User: The target is a Peptidase A2 domain-containing protein from Glomeromycetes, and the binder is a nanobody. Residues are numbered sequentially along each chain.
Target sequence: MKSFSCKINKVPVTVILDSGANCNVIGDEVVNGVGLKIDDTSDTEIYNPSKFDILGVIREIEISILSQGPKWKQVKITDIFVSNQSQLKFVLVLGQPWFQENAMKVDFPNKTLTLLDGTNISLVIGPGIPPPTQLNQ
Starting nanobody, the first template: QVQLVESGGGLVRPGGSLRLSCAASGSLDGVEVMGWYRQAPGKQRELVARIDDDDELEYADSVKGRFTISRDNAKNAVYLQMNSLKPEDTAVYYCNAVLDEELIVFYWGQGTQVTVSS

A model of the two together, with the target as the first chain:
Amino acid sequence: MKSFSCKINKVPVTVILDSGANCNVIGDEVVNGVGLKIDDTSDTEIYNPSKFDILGVIREIEISILSQGPKWKQVKITDIFVSNQSQLKFVLVLGQPWFQENAMKVDFPNKTLTLLDGTNISLVIGPGIPPPTQLNQ
Amino acid sequence: QVQLVESGGGLVRPGGSLRLSCAASGSLDGVEVMGWYRQAPGKQRELVARIDDDDELEYADSVKGRFTISRDNAKNAVYLQMNSLKPEDTAVYYCNAVLDEELIVFYWGQGTQVTVSS
């Protein structure tokens, strides 16, 4: 499992990278703990590709990541589904939509994610939280 | 595991003051942020004030100048001094702690009611 720490509204949050996931997911404890608001989707249809119910959608957030430089890099994440699944409640999961827009490569030997703009982010590789396979079935 | 227990809530008239206390039991090793959030009926929980491990402070705009967060590391406690209270401050107030425990984990107290009314 590949992860790194970011900040949302200056609060640290664990980010899980899952290129196999069909969507971005944020745990409800993170939403509450960083002070995010779930967006009103009454006038918008948003497809839910997961196999589980969601509490709602956050259309856009900005996260801050400390790059290897070191420099703080601001990154926007769109269409984030809010989950109360116990294995996801404390994390932000970046799925395939985020990878397609932002990631150039993942370098396992050097434990590095390189963004399209060349920004390098250090990764933690470990057993951690089980992969969110429920999102792809 | 960390347990958080709030106290000091109650009923107060507009313009009054309250001091909320949050006592932590268990280890705070790895604590990154502690703070106070509130939730009024029918609303989402919102930030009131927080303090990080470098003593950097953040307040919601609606409470700036009226509320003060502080901590006492010797007592393992965080406080919220609330002055010039308004009916809009009526809510359940929750203590929060954010710890780095192999991954970032959020702890919450059970909440204490603050009611501001005539």
């Amino acid at each position: 499992m590949k992860s790194f720490s970011c900040k949302i509204n200056k609060v640290p949050v664990t980010v899980i990278l899952d290129s196999g996931a069909n969507c971005n997911v944020i745990g409800d404890e993170v939403v509450n703990g960083v002070g995010l608001k779930i967006d009103d989707t009454s006038d918008t249809e948003i497809y839910n590709p997961s196999k589980f119910d969601i509490l709602g959608v956050i259309r856009e957030i900005e996260i801050s990541i400390l790059s290897q430089g070191p420099k703080w890099k601001q990154v926007k994440i769109t269409d984030i589904f809010v989950s109360n699944q116990s294995q996801l409640k404390f994390v932000l999961v970046l799925g395939q939509p985020w990878f397609q827009e932002n990631a150039m490569k993942v370098d396992f030997p050097n434990k590095t994610l390189t963004l399209l703009d060349g920004t390098n982010i250090s990764l933690v590789i470990g057993p951690g939280i089980p992969p969110p396979t429920q999102l792809n079935q | 595991q960390v347990q958080l227990v709030e106290s000091g809530g109650g009923l107060v008239r507009p313009g009054g003051s309250l001091r909320l206390s949050c006592a932590a039991s268990g280890s705070l090793d790895g604590v990154e942020v502690m703070g106070w959030y509130r939730q009024a009926p029918g609303k989402q929980r919102e930030l009131v004030a927080r303090i990080d491990d470098d003593d950097e402070l953040e307040y919601a705009d609606s409470v700036k100048g009226r509320f003060t967060i502080s901590r006492d590391n010797a007592k393992n406690a965080v406080y919220l001094q609330m002055n010039s209270l308004k009916p809009e401050d009526t809510a359940v107030y929750y203590c929060n702690a954010v710890l780095d425990e192999e991954l970032i984990v959020f702890y919450w107290g059970q909440g204490t009611q603050v009611t501001v009314s005539s």
The structures and binding outcomes discussed here are all computed, the outcomes being estimated from predicted interfaces; none has been measured.
Trial 1 edits CDR2 and CDR3 together. Is the Asp52→Phe/Leu103→Ile variant predicted to bind the target less well than the template?

Advisor: No; much better binding is predicted. The starting design has no reliable predicted placement, so its old contacts can't be compared. In the new model, Phe52 rests against the target's loop residue Lys10, and Ile103 against Thr14 on a strand. Perhaps the added nonpolar surface at 52 helps, but the pair isn't separated. Both edits are carried forward.

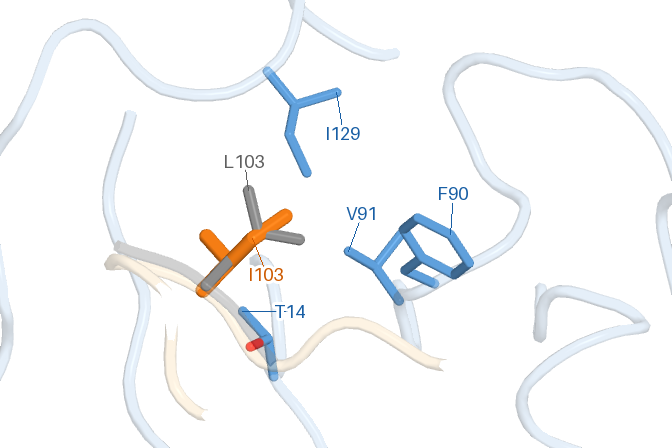
Leu103→Ile, with the old side chain in gray, the new one in orange and the target's residues, including Thr14 and Phe90, in blue. Only one of the repeated predictions is pictured each time, with dashes for its possible hydrogen bonds; a bond that most other predictions lack is treated as absent in the text.

User: Trial 2 changes CDR2 at 56 and CDR3 at 104 and 106. Following Glu56→Gln/Ile104→Phe/Phe106→Trp, how does the binder compare with the template in its predicted binding?

Advisor: It is predicted to bind far worse. Gln56 loses Glu56's salt bridge with the target's Lys10, as expected when a charge is removed. Phe104 keeps its backbone hydrogen bond to Thr14 and touches more of the strands, adding Ser5 and Thr14 to Pro12 and Val13. Trp106 keeps Phe106's neighbors: Val11, Val30, Gly33, Val34 and Phe90. The lost charge pair may contribute, but these contacts don't explain so large a drop. The template stands.

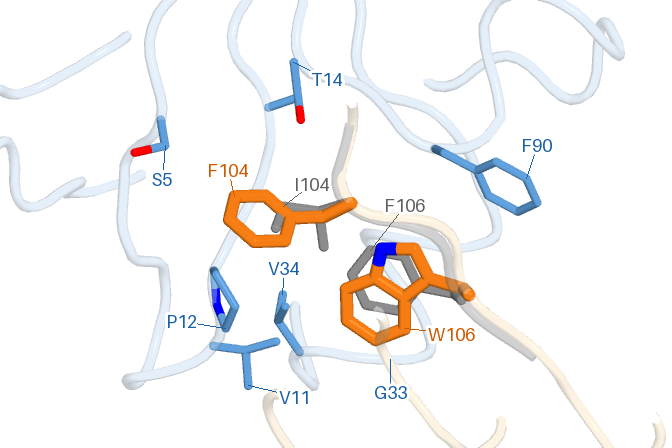
Phe106→Trp and Ile104→Phe near the target's Val11, Pro12, Thr14, Gly33 and Phe90.

User: Trial 3 touches all three CDRs. Is Glu32→Lys/Phe52→Asn/Val105→Ile predicted to make the binder–target association less stable?

Advisor: Yes, the association is predicted to become less stable. Asn52 no longer holds the contact Phe52 made with the target's Lys10, which may reflect its smaller, polar side chain. Lys32 still lies against Pro12, and Ile105 against Phe90. Elsewhere, binder residues Glu56 and Glu58 lose their salt bridges with Lys10. The edits' shares can't be told apart, and none is kept.

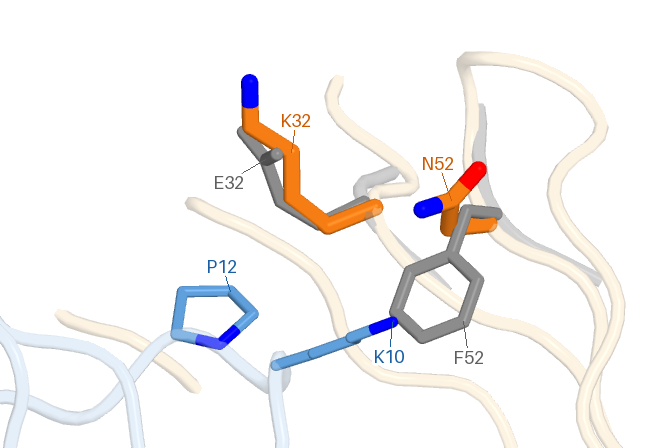
Glu32→Lys and Phe52→Asn beside the target's Lys10 and Pro12.

User: Trial 4 returns to 52, 105 and 106 with different side chains. Is the Phe52→Ser/Val105→Leu/Phe106→Gln variant predicted to bind less well than the template?

Advisor: Yes, much weaker binding is predicted. In the template, Phe52 covers the target's Lys10, Val105 meets Phe90, and Phe106 fills a nonpolar patch of Val11, Val30, Gly33, Val34 and Phe90. The variant has no dependable modelled placement, so its new contacts can't be read. Putting polar Gln where an aromatic ring met that patch is a plausible cause, though not an isolated one. The template is unchanged.

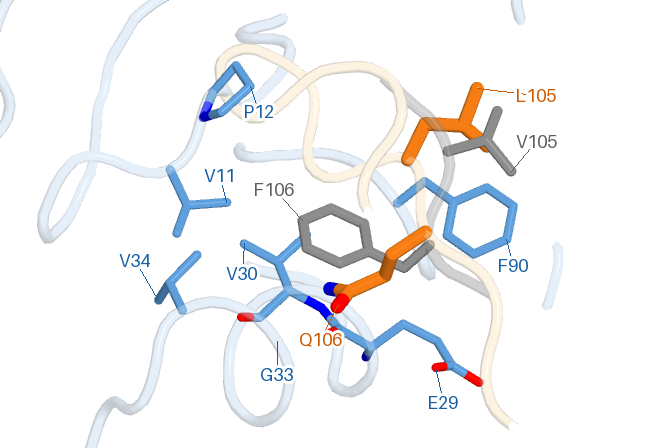
Phe106→Gln and Val105→Leu, laid onto the earlier design's pose, near the target's Val11, Val30, Val34 and Phe90.

User: Trial 5 makes two small changes, one in CDR1 and one in CDR3. Following Glu32→Asp/Val98→Ile, how does the binder compare with the template in its predicted binding?

Advisor: It is predicted to bind far worse. Asp32 still reaches the target's Pro12. Val98 had sat firmly against Val11, while Ile98 only grazes Val11, Pro12 and Gly33. Binder Glu58 also loses its salt bridge with Lys10, and Phe106 its contact with Val34. The larger side chain at 98 may fit poorly, but the trial doesn't separate the two edits. Neither is kept.

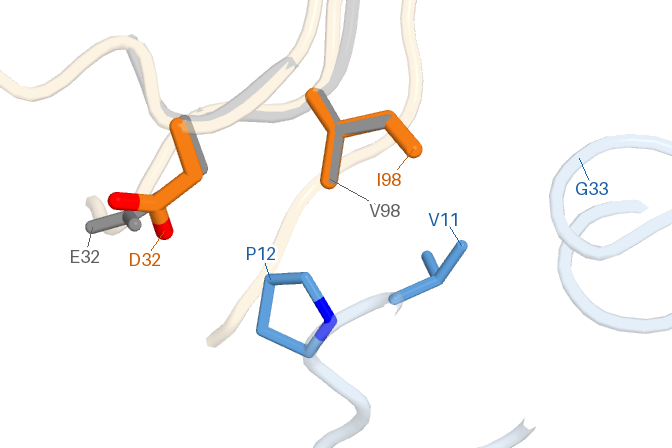
Val98→Ile and Glu32→Asp near the target's Val11, Pro12 and Gly33.

User: Trial 6 shortens one acid in CDR2. Is Glu56→Asp predicted to make the association less stable?

Advisor: No, stability is predicted to be about the same. Glu56 pairs with the target's Lys10, and so does Asp56. Both side chains carry the negative charge that a lysine favors, which probably explains the tie. With no gain, the template keeps Glu56.

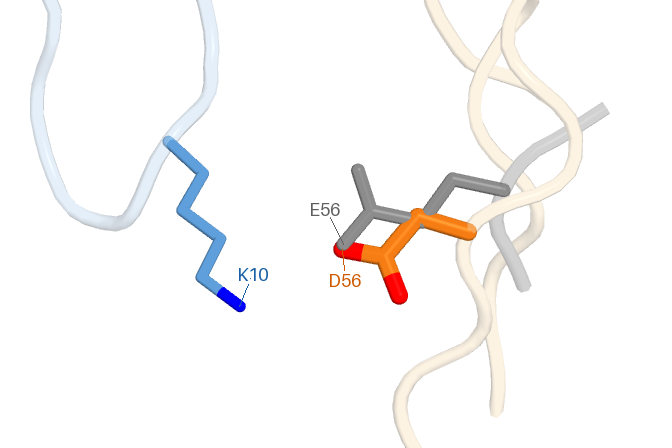
Glu56→Asp facing the target's Lys10.

User: Trial 7 edits three CDR3 positions. Is the Asp100→Glu/Ile104→Val/Phe106→Tyr variant predicted to bind less well than the template?

Advisor: No; better binding is predicted. Asp100 had no steady partner, whereas Glu100 hydrogen-bonds to the target's Ser5. Val104 preserves Ile104's contacts with Pro12 and Val13 and its backbone hydrogen bond to Thr14. Tyr106 gives up Phe106's contacts with Val11, Val34 and Phe90, keeps those with Val30 and Gly33, and hydrogen-bonds to the backbone of Pro12. The new polar contacts may outweigh the lost packing, but no single edit can take the credit. All three enter the template.

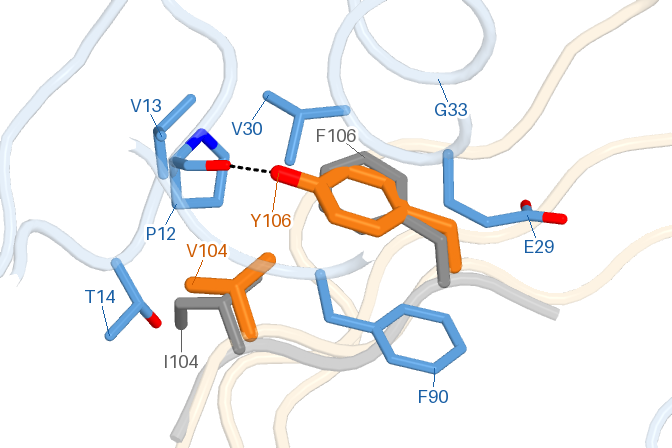
Phe106→Tyr and Ile104→Val near the target's Pro12, Thr14, Val30 and Gly33.

User: Trial 8 starts from that new template. Following Phe52→Tyr/Ile103→Leu/Tyr106→Asn, how does the binder compare in its predicted binding?

Advisor: It is predicted to bind far worse, and its position on the target can't be modelled reliably. At stake are Phe52's contacts with the target's Lys10 and Val11, Ile103's with Thr14 and Pro130, and Tyr106's with Pro12, Val30 and Gly33. Asn106 lacks an aromatic ring to cover the last two, a likely weakness, but the three edits remain entangled. None is carried forward.

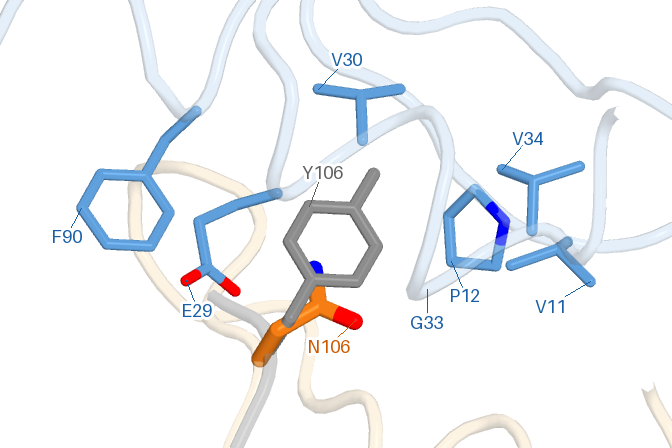
Tyr106→Asn, laid onto the earlier design's pose, near the target's Pro12, Val30, Gly33 and Phe90.

User: Trial 9 puts a nonpolar side chain at 106, with changes at 32 and 96. Is Glu32→Asp/Asn96→Gln/Tyr106→Val predicted to make the association less stable?

Advisor: Yes, it is predicted to become much less stable, again without a trustworthy placement. Before the edits, Glu32 lies against the target's Pro12, Asn96 has only slight contact with Gly33, and Tyr106 hydrogen-bonds to Pro12's backbone. Val106 has neither a ring nor a hydroxyl, so it cannot replace that side-chain bond. This may matter most, though the trial can't prove it. The template stays as it was.

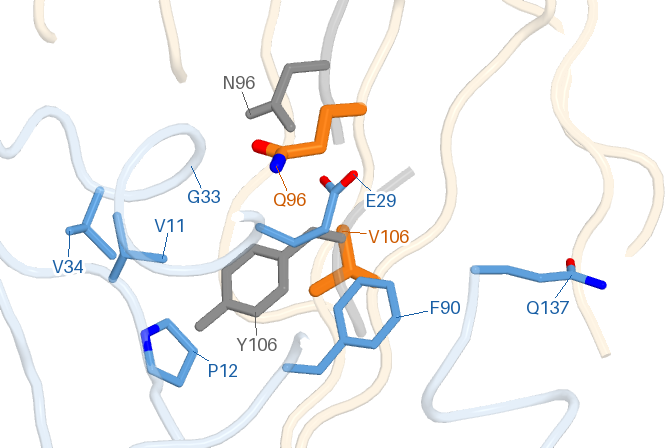
Tyr106→Val and Asn96→Gln near the target's Val11, Pro12, Gly33 and Phe90.

User: Trial 10 enlarges side chains in CDR1 and CDR3. Is the Val33→Met/Tyr106→Trp variant predicted to bind less well than the template?

Advisor: Yes, much weaker binding is predicted. Met33 makes firmer contact with the target's Val11 than Val33 did. Trp106 reaches Val11, Gly33, Phe90 and Thr133, but loses Tyr106's hydrogen bond to Pro12's backbone and its contact with Val30. The whole binder shifts, and Val98 and Ile103 lose their contacts with Val11 and Thr14. Trp's bulk may force that shift, though Met33 could contribute. Neither edit is adopted.

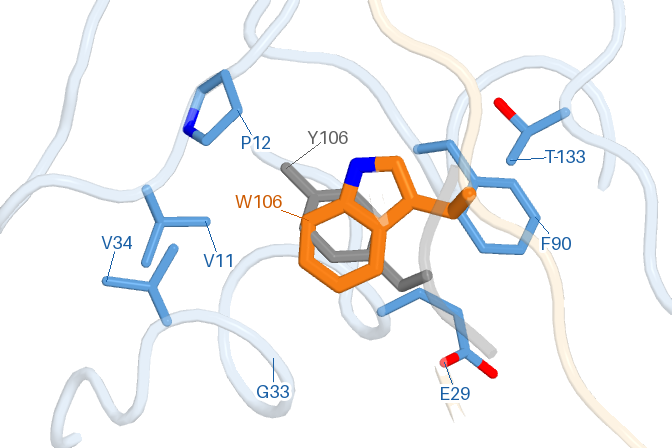
Tyr106→Trp near the target's Val11, Gly33, Phe90 and Thr133.

User: Trial 11 is a single CDR2 edit that swaps an acid for its neutral amide. Following Glu58→Gln, how does the binder compare with the template in its predicted binding?

Advisor: It is predicted to bind better. Glu58 has no steady partner in this template, while Gln58 hydrogen-bonds to the backbone of the target's loop residue Asn9. A neutral amide may suit that polar backbone better than a charged acid. The model also gains a salt bridge between binder Glu32 and the target's Lys7, and contact between binder Arg50 and Val11. As the only change, Gln58 earns the credit and joins the template.

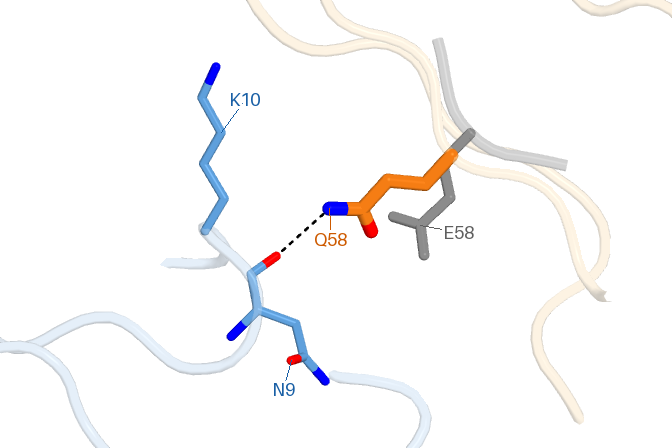
Glu58→Gln beside the target's Asn9 and Lys10.

User: Trial 12 edits one CDR2 and two CDR3 positions. Is Leu57→Ile/Leu99→Ile/Glu102→Met predicted to make the association less stable?

Advisor: No, stability is predicted to be about the same. Positions 57 and 99 lack steady target contacts before and after, so little change is expected there. Glu102 also had none; Met102 now touches the target's Pro130, a nonpolar match that brings no clear predicted gain. The template is kept.

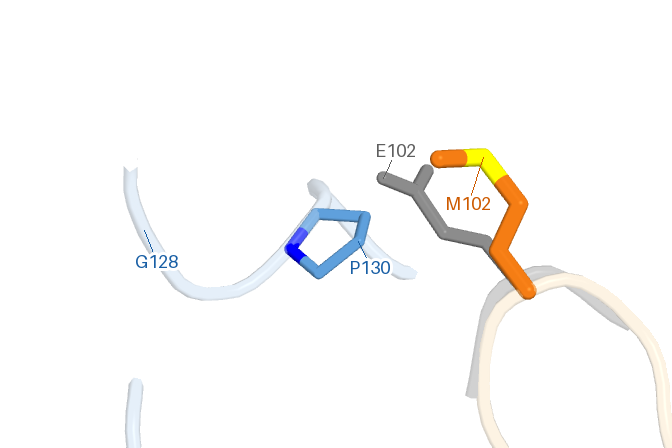
Glu102→Met near the target's Gly128 and Pro130.

User: Trial 13 revisits 32 and 52. Is the Glu32→Lys/Phe52→Leu variant predicted to bind less well than the template?

Advisor: No, comparable binding is predicted. Lys32 still meets the target's Pro12 but loses Glu32's salt bridge with Lys7, since both side chains are now positive. Leu52 holds on to Lys10 but not Val11. Binder Asp54 also loses its salt bridge with Lys10, while Tyr106 gains contact with Phe90. Leu52 remains nonpolar, which may help it stand in for Phe52. Neither edit is carried forward.

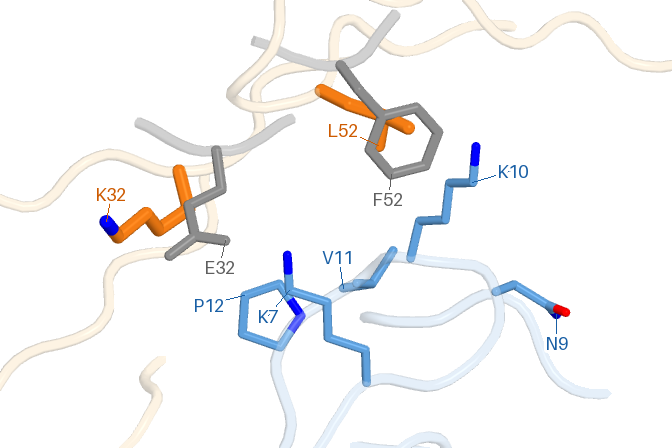
Phe52→Leu and Glu32→Lys near the target's Lys7, Lys10, Val11 and Pro12.

User: Trial 14 takes the CDR1 edit alone. Following Glu32→Lys, how does the binder compare with the template in its predicted binding?

Advisor: It is predicted to bind comparably. The salt bridge with the target's Lys7 goes, while the contact with Pro12 stays. That bridge therefore looks dispensable in the predictions, although the contacts don't show what offsets its loss. Glu32 remains in the template.

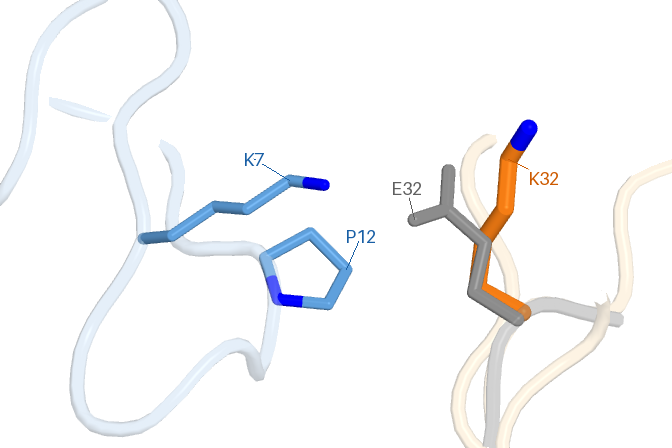
Glu32→Lys near the target's Lys7 and Pro12.

User: Trial 15 removes a charged side chain from CDR2. Is Asp55→Gly predicted to make the association less stable?

Advisor: No, stability is predicted to be about the same. Neither Asp55 nor Gly55 has a steady contact with the target, so the side chain probably has little direct role. Asp55 stays in the template.

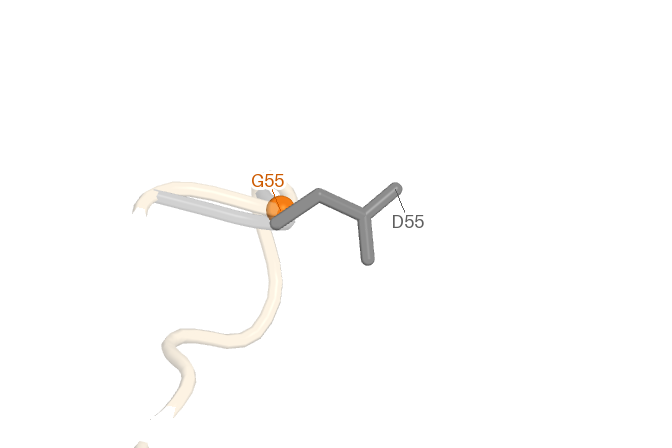
Asp55→Gly, with no target residue close enough to be drawn.

User: Trial 16 places two aromatic side chains in CDR3. Is the Val98→Trp/Ile103→Tyr variant predicted to bind less well than the template?

Advisor: Yes, much weaker binding is predicted, with no reliable placement on the target. Val98 had rested against the target's Val11 and Pro12, and Ile103 against Thr14. Both replacements are much larger and may not fit those spaces, but which one does the harm is unresolved. The template is retained.

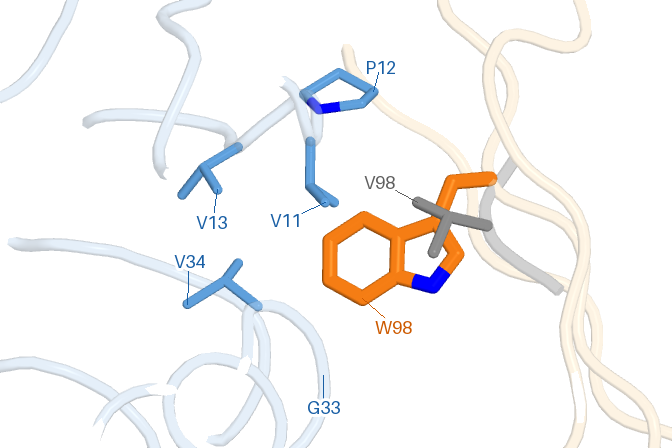
Val98→Trp near the target's Val11, Pro12, Gly33 and Val34.

User: Trial 17 combines three edits already seen in other trials. Following Glu32→Lys/Glu56→Asp/Leu99→Ile, how does the binder compare with the template in its predicted binding?

Advisor: It is predicted to bind comparably. Lys32 keeps Pro12 but loses the salt bridge with the target's Lys7. Asp56 retains the one with Lys10, though not Glu56's additional packing there. Position 99 still has no steady contact. Preserving the charge at 56 probably helps keep the result level. None of the edits is adopted.

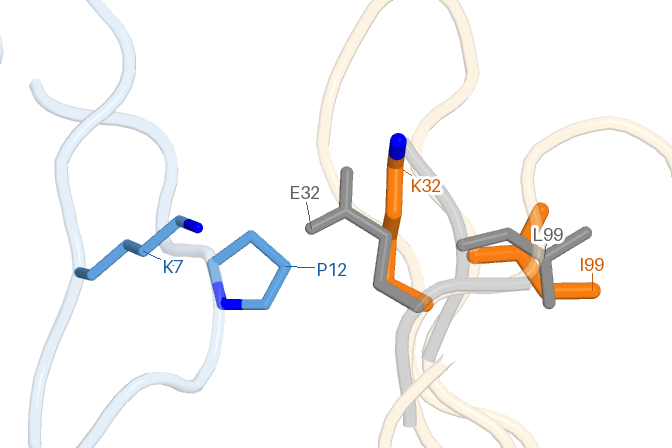
Glu32→Lys and Leu99→Ile near the target's Lys7 and Pro12.

User: Which design is the overall best, and what does it carry?

Advisor: It is the design from trial 11, predicted to bind far better than the starting nanobody. It carries Phe52, Gln58, Glu100, Ile103, Val104 and Tyr106.
Final sequence: QVQLVESGGGLVRPGGSLRLSCAASGSLDGVEVMGWYRQAPGKQRELVARIFDDDELQYADSVKGRFTISRDNAKNAVYLQMNSLKPEDTAVYYCNAVLEEEIVVYYWGQGTQVTVSS

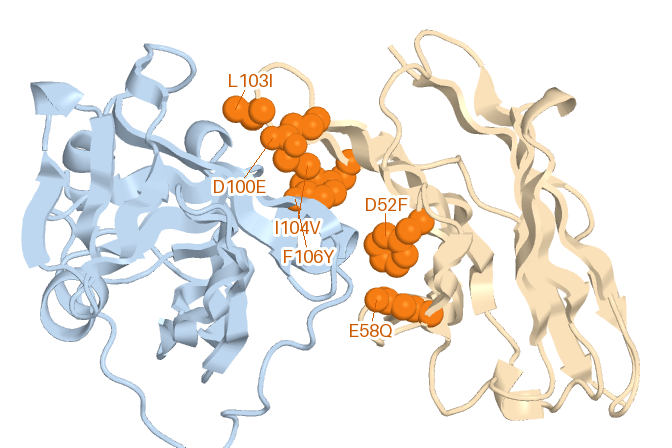
The whole final complex, with the target in pale blue, the binder in pale orange and the side chains that differ from the start as orange spheres.

User: What does this target want from a binder?

Advisor: The predictions favor a CDR3 that lies along the target's Val11–Thr14 strand and reaches the helix around Val30 and Gly33. At 106, they favor Tyr, an aromatic ring that can also hydrogen-bond to Pro12's backbone. Phe served in an earlier template, but Trp, Gln, Asn and Val all appeared in variants predicted to be much weaker, always alongside other edits. Compact nonpolar side chains look suitable at 98, 103 and 104: keep Val98, Ile103 and Val104, and be wary of Ile or Trp at 98. Glu100 offers a hydrogen bond to Ser5, though its own value was never isolated.

In CDR2, the target's Lys10 favors an acid at 56, where Glu and Asp are predicted to perform alike, and a nonpolar side chain at 52. Phe52 is the safest choice and Leu52 looks tolerable; Asn, Ser and Tyr appeared only in combinations with poorer predictions. Gln58 has the clearest support, since it was tried alone and reaches Asn9's backbone.

In the predictions, position 32 accepts Glu or Lys, and 55 accepts Asp or Gly. Changes at 57, 99 and 102 also appear neutral, so they offer room to vary the sequence. Above all, the predictions favor avoiding bulky or poorly matched side chains where CDR3 meets the strand and helix.